Tuning a minibinder against a Flavobacterium DUF4294 protein

The target is a DUF4294 domain-containing protein from Flavobacterium, or possibly one domain of it. The binding site is a largely hydrophobic surface built from several helices, bordered by loops that offer hydrogen-bonding partners.

Target sequence: MEKGESFFIATQILVKLIHRQTGITTFKLIKDLKSGWKAWWSNNAASLYDIDLKAEYDPFKELDDFYIEGMLVKAFREGKLQRQDPAKPIDLAELSATWKERLNKSRKAREEKAAKEKAALEENK

The binder is a 64-residue miniprotein with four helices.

Starting sequence: GISVKEIIELFKKNSPKELLKGLKLISIGYENMSKEDIRKRAKKIGISDETFEKLYQIVYMIFN

Predicted complex (target, then binder):
């Protein structure tokens, strides 16, 4: 793993975890905590430029969030993260079934496209 | 293990710039340096031992 990549991965997961547990973005959390927000942002924006503080967490919508959900469930189970219900309930069986169907459909569509392209190529030989 | 309440308290008690410096230092050093070597570097850049421990727990959770 490249050095900068591990930092971006860690910050992404942290931002997503905050939204998962509080229902608000890290951006809003910081804004609500800091008096003089505009001056504060002016002083810190360069350090924060590459970080998507407004990122929201939706494991039913985003594949990356589905993978993060799996990691977080493991972290809660192993005690690395103290157990706490998410702000919005997440049914793990429903989540898993949803992505299993989507990824299976995507794989089959890619396989059908590849077979079609191969057959077309052979007809034009 | 660390709680999300403790994470939010880190944001309350510390500047985001300081927290991100510490998080970056720990994330980069995590696979290649001992915890104590990372702590020494964190101390040199002004990160308290208390803040270091919580940031290290976050990185540990993410990469283990």

All structures and binding changes here are computed predictions, not experimental observations. Each variant is made by mutating the best binder so far, called the baseline, and replaces it only if predicted to be better.

1. Q: Is the predicted effect of Lys12 to Ala with Tyr60 to Lys on affinity enhancing, neutral or detrimental? A: Detrimental, by a large predicted margin. In the baseline, Lys12 in helix 1 lies against target Leu33, and Tyr60 in helix 4 against target Lys80. The variant has no reliable bound structure. Alanine shortens one contacting side chain, and the new lysine may repel target Lys80, so either could be responsible.

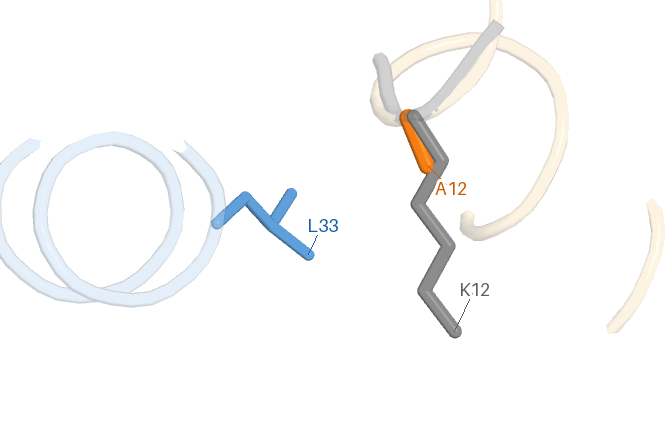
Binder Lys12 to Ala beside target Leu33, with the old side chain gray, the new one orange and the target blue. Here and below, any dashes link polar atoms that lie close in one sampled model; only those that persist from model to model count as bonds in the text.

2. Q: How does Ile8 to Asn with Tyr60 to Phe look for binding? A: Poor; predicted binding deteriorates sharply. Ile8 in helix 1 normally meets target Leu29, a greasy partner that probably suits polar asparagine badly. Phenylalanine keeps the ring that rests on target Lys80 but drops its hydroxyl. The variant cannot be placed with confidence, and the two effects cannot be separated.

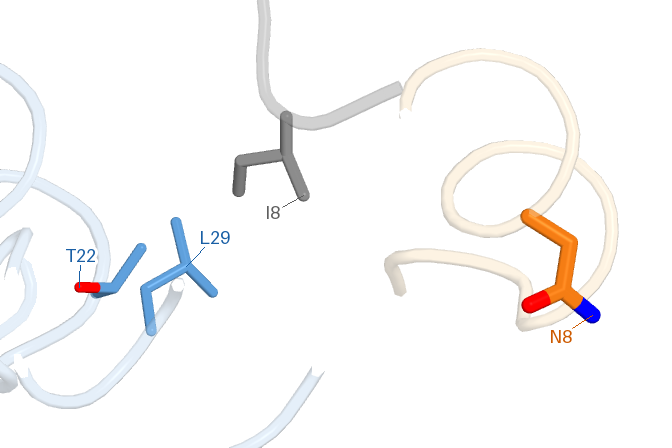
Binder Ile8 to Asn, with target Thr22 and Leu29.

3. Q: Hypothetically, would Ser27 to Thr with Met61 to Glu make binding worse or better? A: Far worse, the prediction says. Ser27 in helix 2 touches target Ser6 and Phe7, with a backbone hydrogen bond to the serine. Met61 in helix 4 nestles among target Ala75, Lys80 and Leu81. No dependable complex emerges. Burying glutamate's charge is a plausible cause, although threonine's branch could also strain its helix.

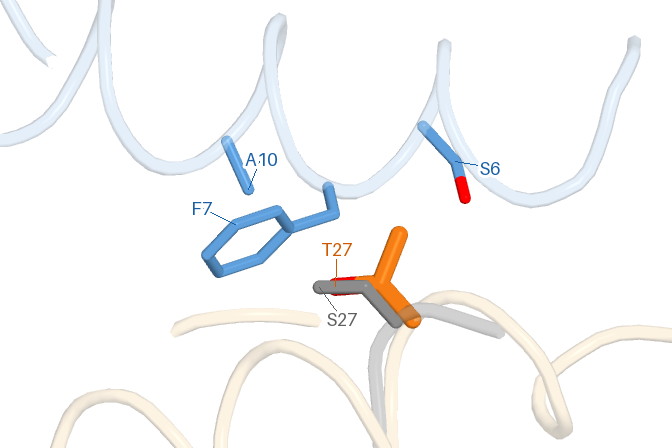
Binder Ser27 to Thr, with target Ser6, Phe7 and Ala10.

4. Q: Would the Ile7 to Val variant bind less well than the baseline? A: Yes, it is predicted to bind much less well. Ile7 in helix 1 presses against target Leu14 and Ile18. Valine is just one carbon smaller, yet the binder's placement becomes uncertain. This suggests that a side chain here needs enough reach as well as hydrophobic character.

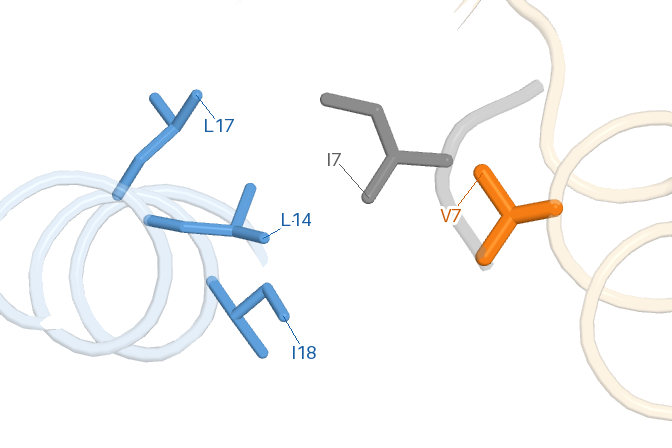
Binder Ile7 to Val, with target Leu14, Leu17 and Ile18.

5. Q: Is Lys13 to Asn expected to be enhancing, neutral or detrimental for affinity? A: Neutral, with predicted binding about the same. Position 13 is in helix 1, but neither side chain makes lasting contact with the target, which probably explains the tolerance. The starting design remains the baseline.

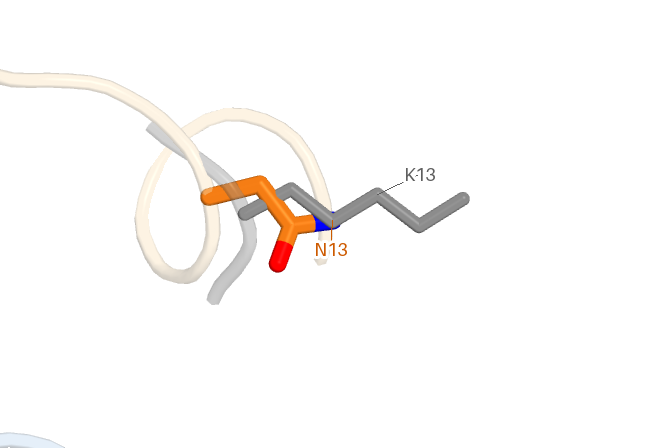
Binder Lys13 to Asn, with no target residue near enough to draw.

6. Q: How does Ser3 to Arg with Glu6 to Tyr look for binding? A: Poor; modelled binding falls steeply. Ser3, in the opening loop, sits against target Gln82, which Glu6 in helix 1 only grazes. Both replacements are bulkier and might crowd this edge of the site, but there is no trustworthy bound arrangement to confirm it.

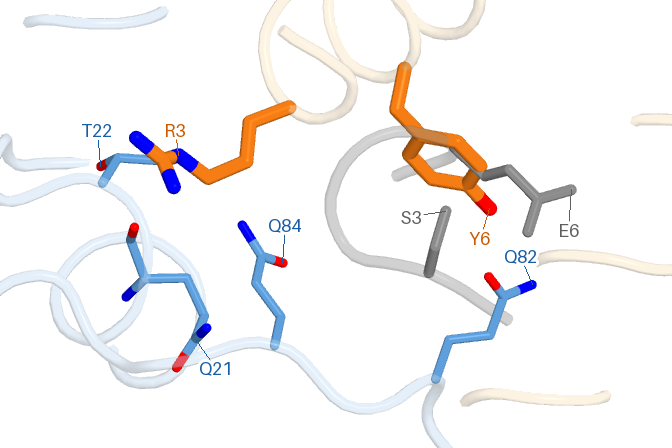
Binder Ser3 to Arg and Glu6 to Tyr, with target Gln21, Thr22, Gln82 and Gln84.

7. Q: Would Ser3 to Val with Phe63 to Leu make this a worse binder or a better one? A: Much worse, as computed. Ser3 adjoins target Gln82, while Phe63 at the end of helix 4 spreads across target Met1, Ser6, Ile9 and Ala10. The new contacts are unresolved. Leucine may cover that patch less fully than a ring, and valine may fit poorly beside the polar glutamine.

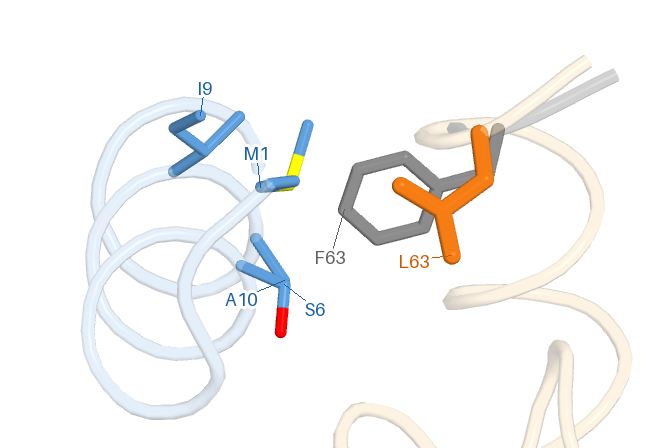
Binder Phe63 to Leu, with target Met1, Ser6, Ile9 and Ala10.

8. Q: Would the Lys24 to Pro variant bind less well than the baseline? A: Yes, far less well in the prediction. Lys24 leans on target Phe7, an aromatic partner suited to lysine's long hydrocarbon stem. Proline lacks both that stem and the backbone hydrogen a helix needs. It probably distorts helix 2, and the variant finds no convincing position on the target.

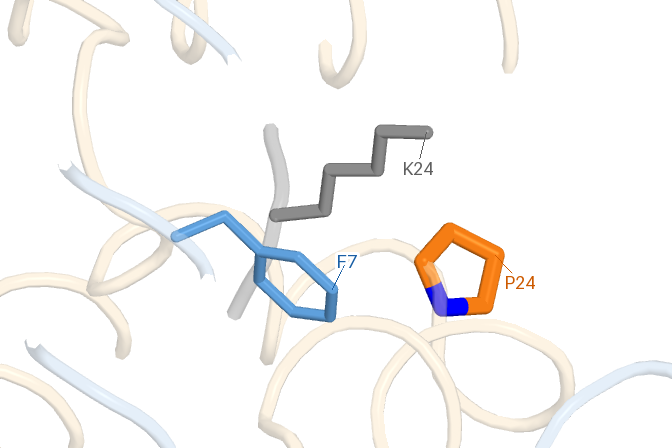
Binder Lys24 to Pro, with target Phe7.

9. Q: How should Phe63 to Val be classed for predicted affinity: enhancing, neutral or detrimental? A: Strongly detrimental in the model. Without the ring that covers target Met1, Ser6, Ile9 and Ala10, the complex is poorly defined. This mutation comes alone, so position 63 matters in its own right. Together with the leucine in variant 7, it suggests that smaller aliphatic side chains cannot fill this space.

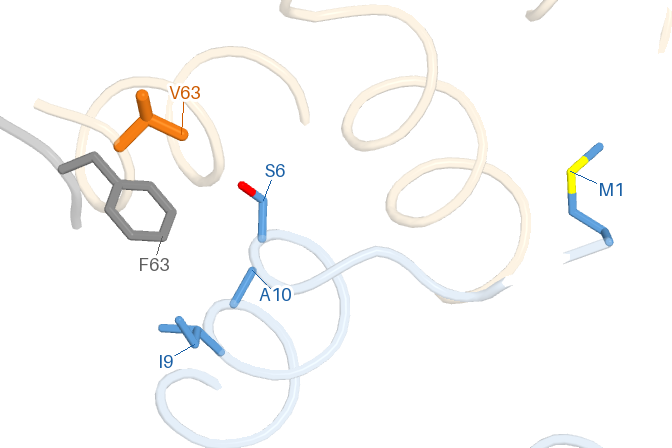
Binder Phe63 to Val, with target Met1, Ser6, Ile9 and Ala10.

10. Q: How does Phe11 to Leu look for binding? A: Promising: predicted binding improves. Phe11 in helix 1 contacts target Ile18, whereas Leu11 makes a backbone hydrogen bond to target Lys34. Elsewhere, binder Pro16 gains contact with target Asn44, while binder Leu20, Leu23 and Phe63 lose touch with target Leu48, Thr11 and Ala10, respectively. Leucine's side chain cannot hydrogen-bond, so its benefit is probably indirect: a smaller hydrophobic residue may let the helix settle nearer the target's loop. This variant becomes the baseline.

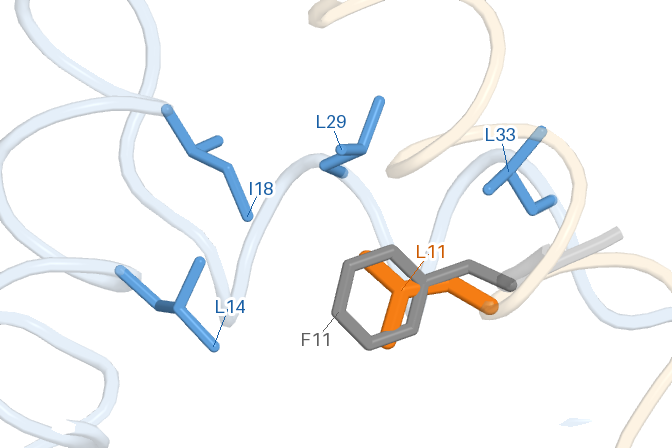
Binder Phe11 to Leu, with target Leu14, Ile18, Leu29 and Leu33.

11. Q: Hypothetically, would Gly1 to His with Asn64 to Trp make binding worse or better? A: Worse, with a large computed drop. Gly1 pairs its backbone with that of target Gly79 and also hydrogen-bonds to target Gln82. At the other end of the chain, Asn64 has a backbone hydrogen bond to target Lys80. Both ends thus meet the same loop, where bulky rings may not fit, though the variant's geometry is too uncertain to tell.

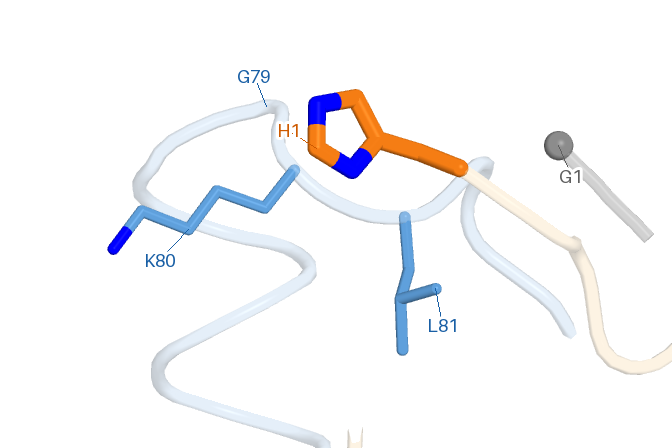
Binder Gly1 to His, with target Gly79, Lys80 and Leu81.

12. Q: Would a variant with Ile2 to Ala and Glu31 to Met bind less well than the baseline? A: Yes, much weaker binding is expected. Ile2 forms backbone-to-backbone hydrogen bonds with target Lys80 and Gln82, while loop residue Glu31 has no persistent target partner. No clear binding mode remains. Alanine could make the same bonds, but branched isoleucine may better support an extended backbone. An effect of Met31 cannot be excluded.

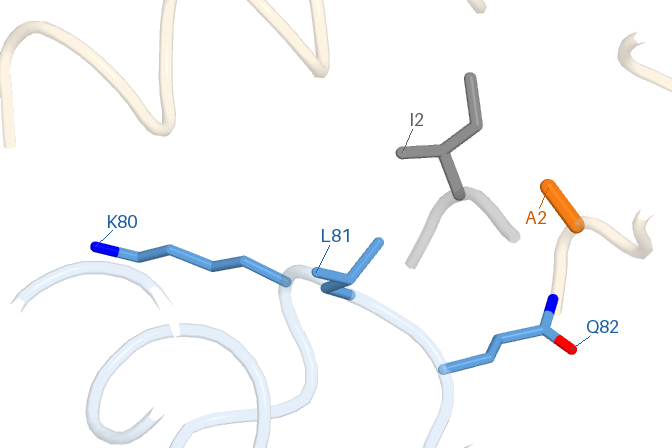
Binder Ile2 to Ala, with target Lys80, Leu81 and Gln82.

13. Q: Is the modelled effect of Ile8 to Glu with Lys24 to Asn enhancing, neutral or detrimental? A: Severely detrimental to predicted affinity. Ile8 rests on target Leu29 and Lys24 on target Phe7, and the variant has no secure placement. As in variant 2, a polar residue at position 8 may be mismatched with leucine. Asparagine also offers the ring less hydrocarbon than lysine does.

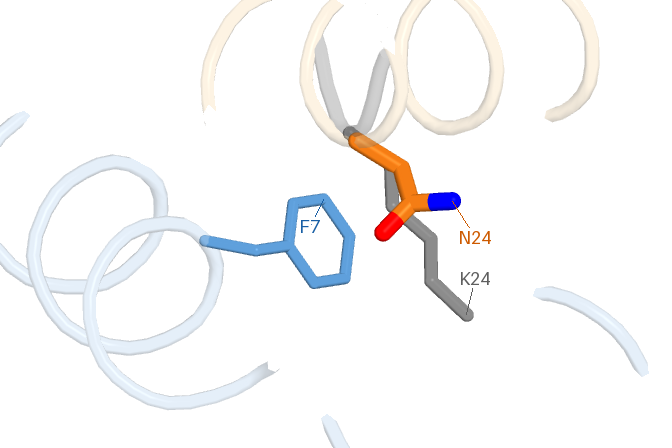
Binder Lys24 to Asn, with target Phe7.

14. Q: How does Lys17 to Leu with Ile58 to Arg look for binding? A: Poor; computed binding weakens greatly. Lys17 in helix 2 merely brushes target Ser47, while Ile58 in helix 4 sits against target Leu14. Putting a long, charged arginine into that hydrophobic contact seems the likelier problem, but it is not tried alone and the resulting structure is unreliable.

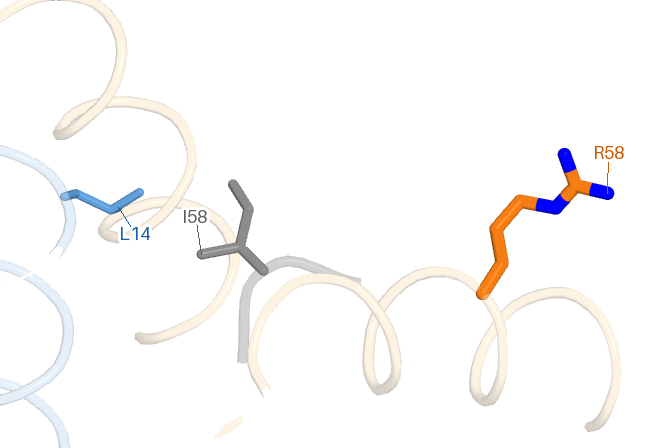
Binder Ile58 to Arg, with target Leu14.

15. Q: Would Ile28 to Glu with Asp49 to Glu make this binder worse or better? A: Better, according to the prediction. Ile28 in helix 2 lies against target Lys3, whereas Glu28 only skims target Lys3, Gly4 and Phe7. Position 49 in helix 4 has no stable target contact before or after. The contacts alone do not explain the gain. Glu28 may complement the nearby lysine's charge, or Glu49 may support its helix better than aspartate. Both mutations join Leu11 in the baseline.

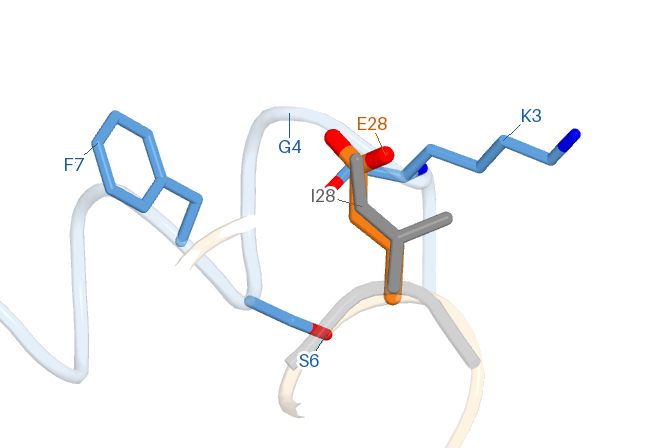
Binder Ile28 to Glu, with target Lys3, Gly4, Ser6 and Phe7.

16. Q: Would a variant with Ser15 to Pro and Glu50 to Lys bind less well than the baseline? A: Yes, far less well as modelled. Ser15, in the loop before helix 2, lightly touches target Asn44, and Glu50 in helix 4 has no regular target contact. Such sparse contacts say little about why the binder's position becomes unclear. A proline next to binder Pro16 might overconstrain the turn, or the charge reversal might unsettle the fold.

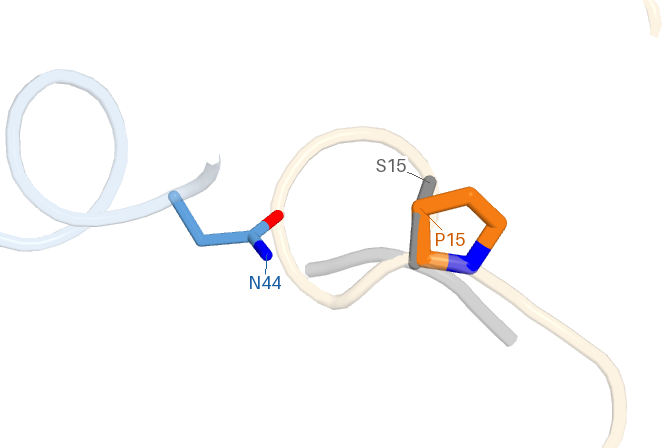
Binder Ser15 to Pro, with target Asn44.

17. Q: Is Glu28 to Pro predicted to be enhancing, neutral or detrimental for affinity? A: Highly detrimental, by prediction. Glu28 makes only glancing contact with target Lys3, Gly4 and Phe7, yet the variant yields no credible complex. Since residues as different as isoleucine and glutamate are accommodated here, disruption of the helix 2 backbone is the likely explanation.

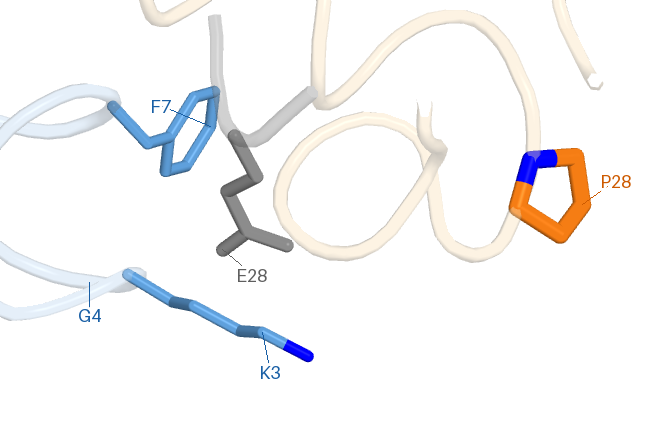
Binder Glu28 to Pro, with target Lys3, Gly4 and Phe7.

18. Q: How does Lys12 to Glu with Tyr60 to His look for binding? A: Poor; expected binding declines drastically. Lys12 now combines its contact with target Leu33 and a backbone hydrogen bond to target Lys34, while Tyr60 still meets target Lys80. The new contacts cannot be assigned, but both replacements are shorter and may pack less well. Variant 1 changes the same pair, so neither position is isolated.

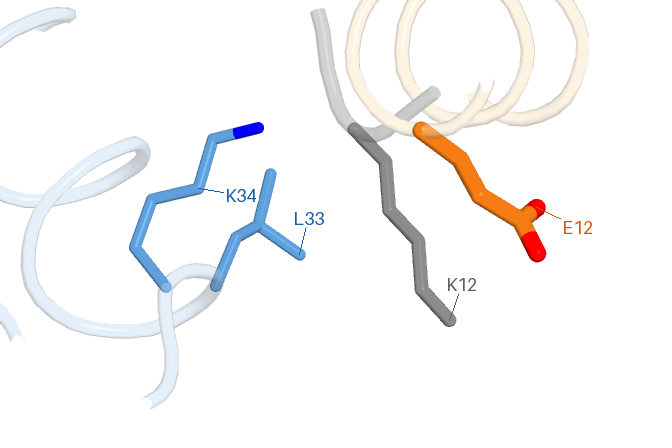
Binder Lys12 to Glu, with target Leu33 and Lys34.

19. Q: Hypothetically, would Gly1 to Leu with Glu28 to Gln make binding worse or better? A: Worse, with a clear predicted decline. Leu1 lies along target Gly79, Lys80, Leu81 and Gln82, but glycine's hydrogen bonds to target Gly79 and Gln82 disappear. Binder Ile2 gains contact with target Leu81 while losing its backbone pairing with target Lys80. In helix 2, Gln28 rests on target Lys3, and Ser27 regains a backbone hydrogen bond to target Ser6. The added packing apparently does not repay the lost backbone bonds, although removing the charge at position 28 may also contribute. The baseline stays.

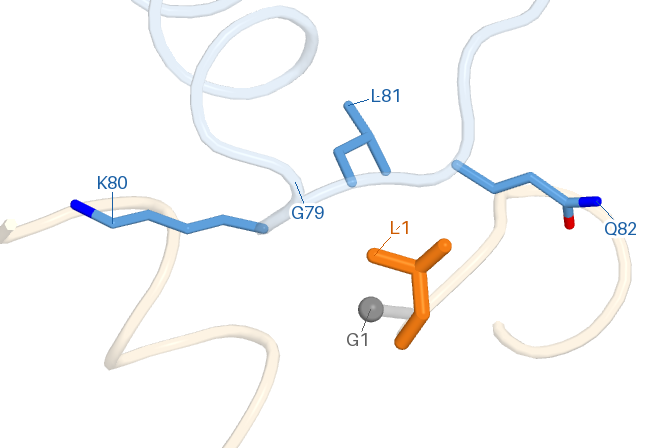
Binder Gly1 to Leu, with target Gly79, Lys80, Leu81 and Gln82.

The best design overall is variant 15, carrying Phe11 to Leu, Ile28 to Glu and Asp49 to Glu. It is predicted to bind far better than the starting design, and its interface is modelled with confidence.

Final sequence: GISVKEIIELLKKNSPKELLKGLKLISEGYENMSKEDIRKRAKKIGISEETFEKLYQIVYMIFN

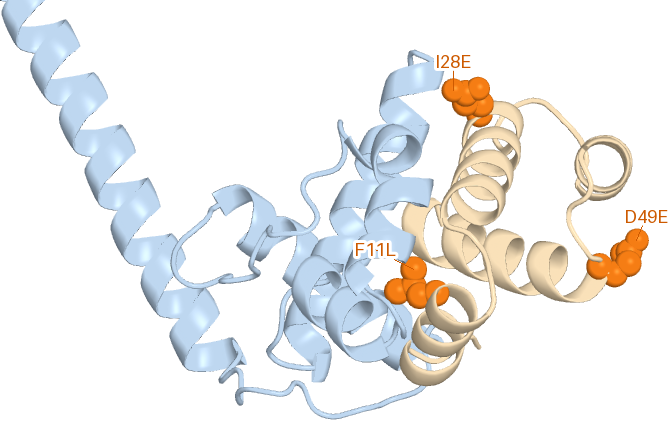
The whole final complex, with the target pale blue, the binder pale orange and the side chains that differ from the start as orange spheres.

The predictions favor a binder that covers this target's hydrophobic surface with closely fitted side chains. The clearest evidence comes from single mutations: isoleucine over valine at binder position 7, facing target Leu14; phenylalanine over valine at 63, facing target Ser6 and Ile9; and leucine over phenylalanine at 11. Paired mutations suggest, less firmly, keeping binder Ile8, Ile58 and Met61 hydrophobic, and retaining the long Lys12 and Lys24 and the aromatic Tyr60. Binder Val4, Pro16, Leu20, Leu23 and Ile62 also supply nonpolar contacts, but are never varied.

At the edges, the predictions favor backbone hydrogen bonds from binder Gly1, Ile2 and Asn64 to the target loop spanning Gly79 to Gln82, and from binder Leu11 and Lys12 to target Lys34. Glutamates at binder positions 28 and 49 are favored as a pair. The changes they argue against are prolines at 24 or 28, smaller side chains at 7 or 63 and, more tentatively, polar or charged groups in the hydrophobic contacts and extra bulk at the binder's ends.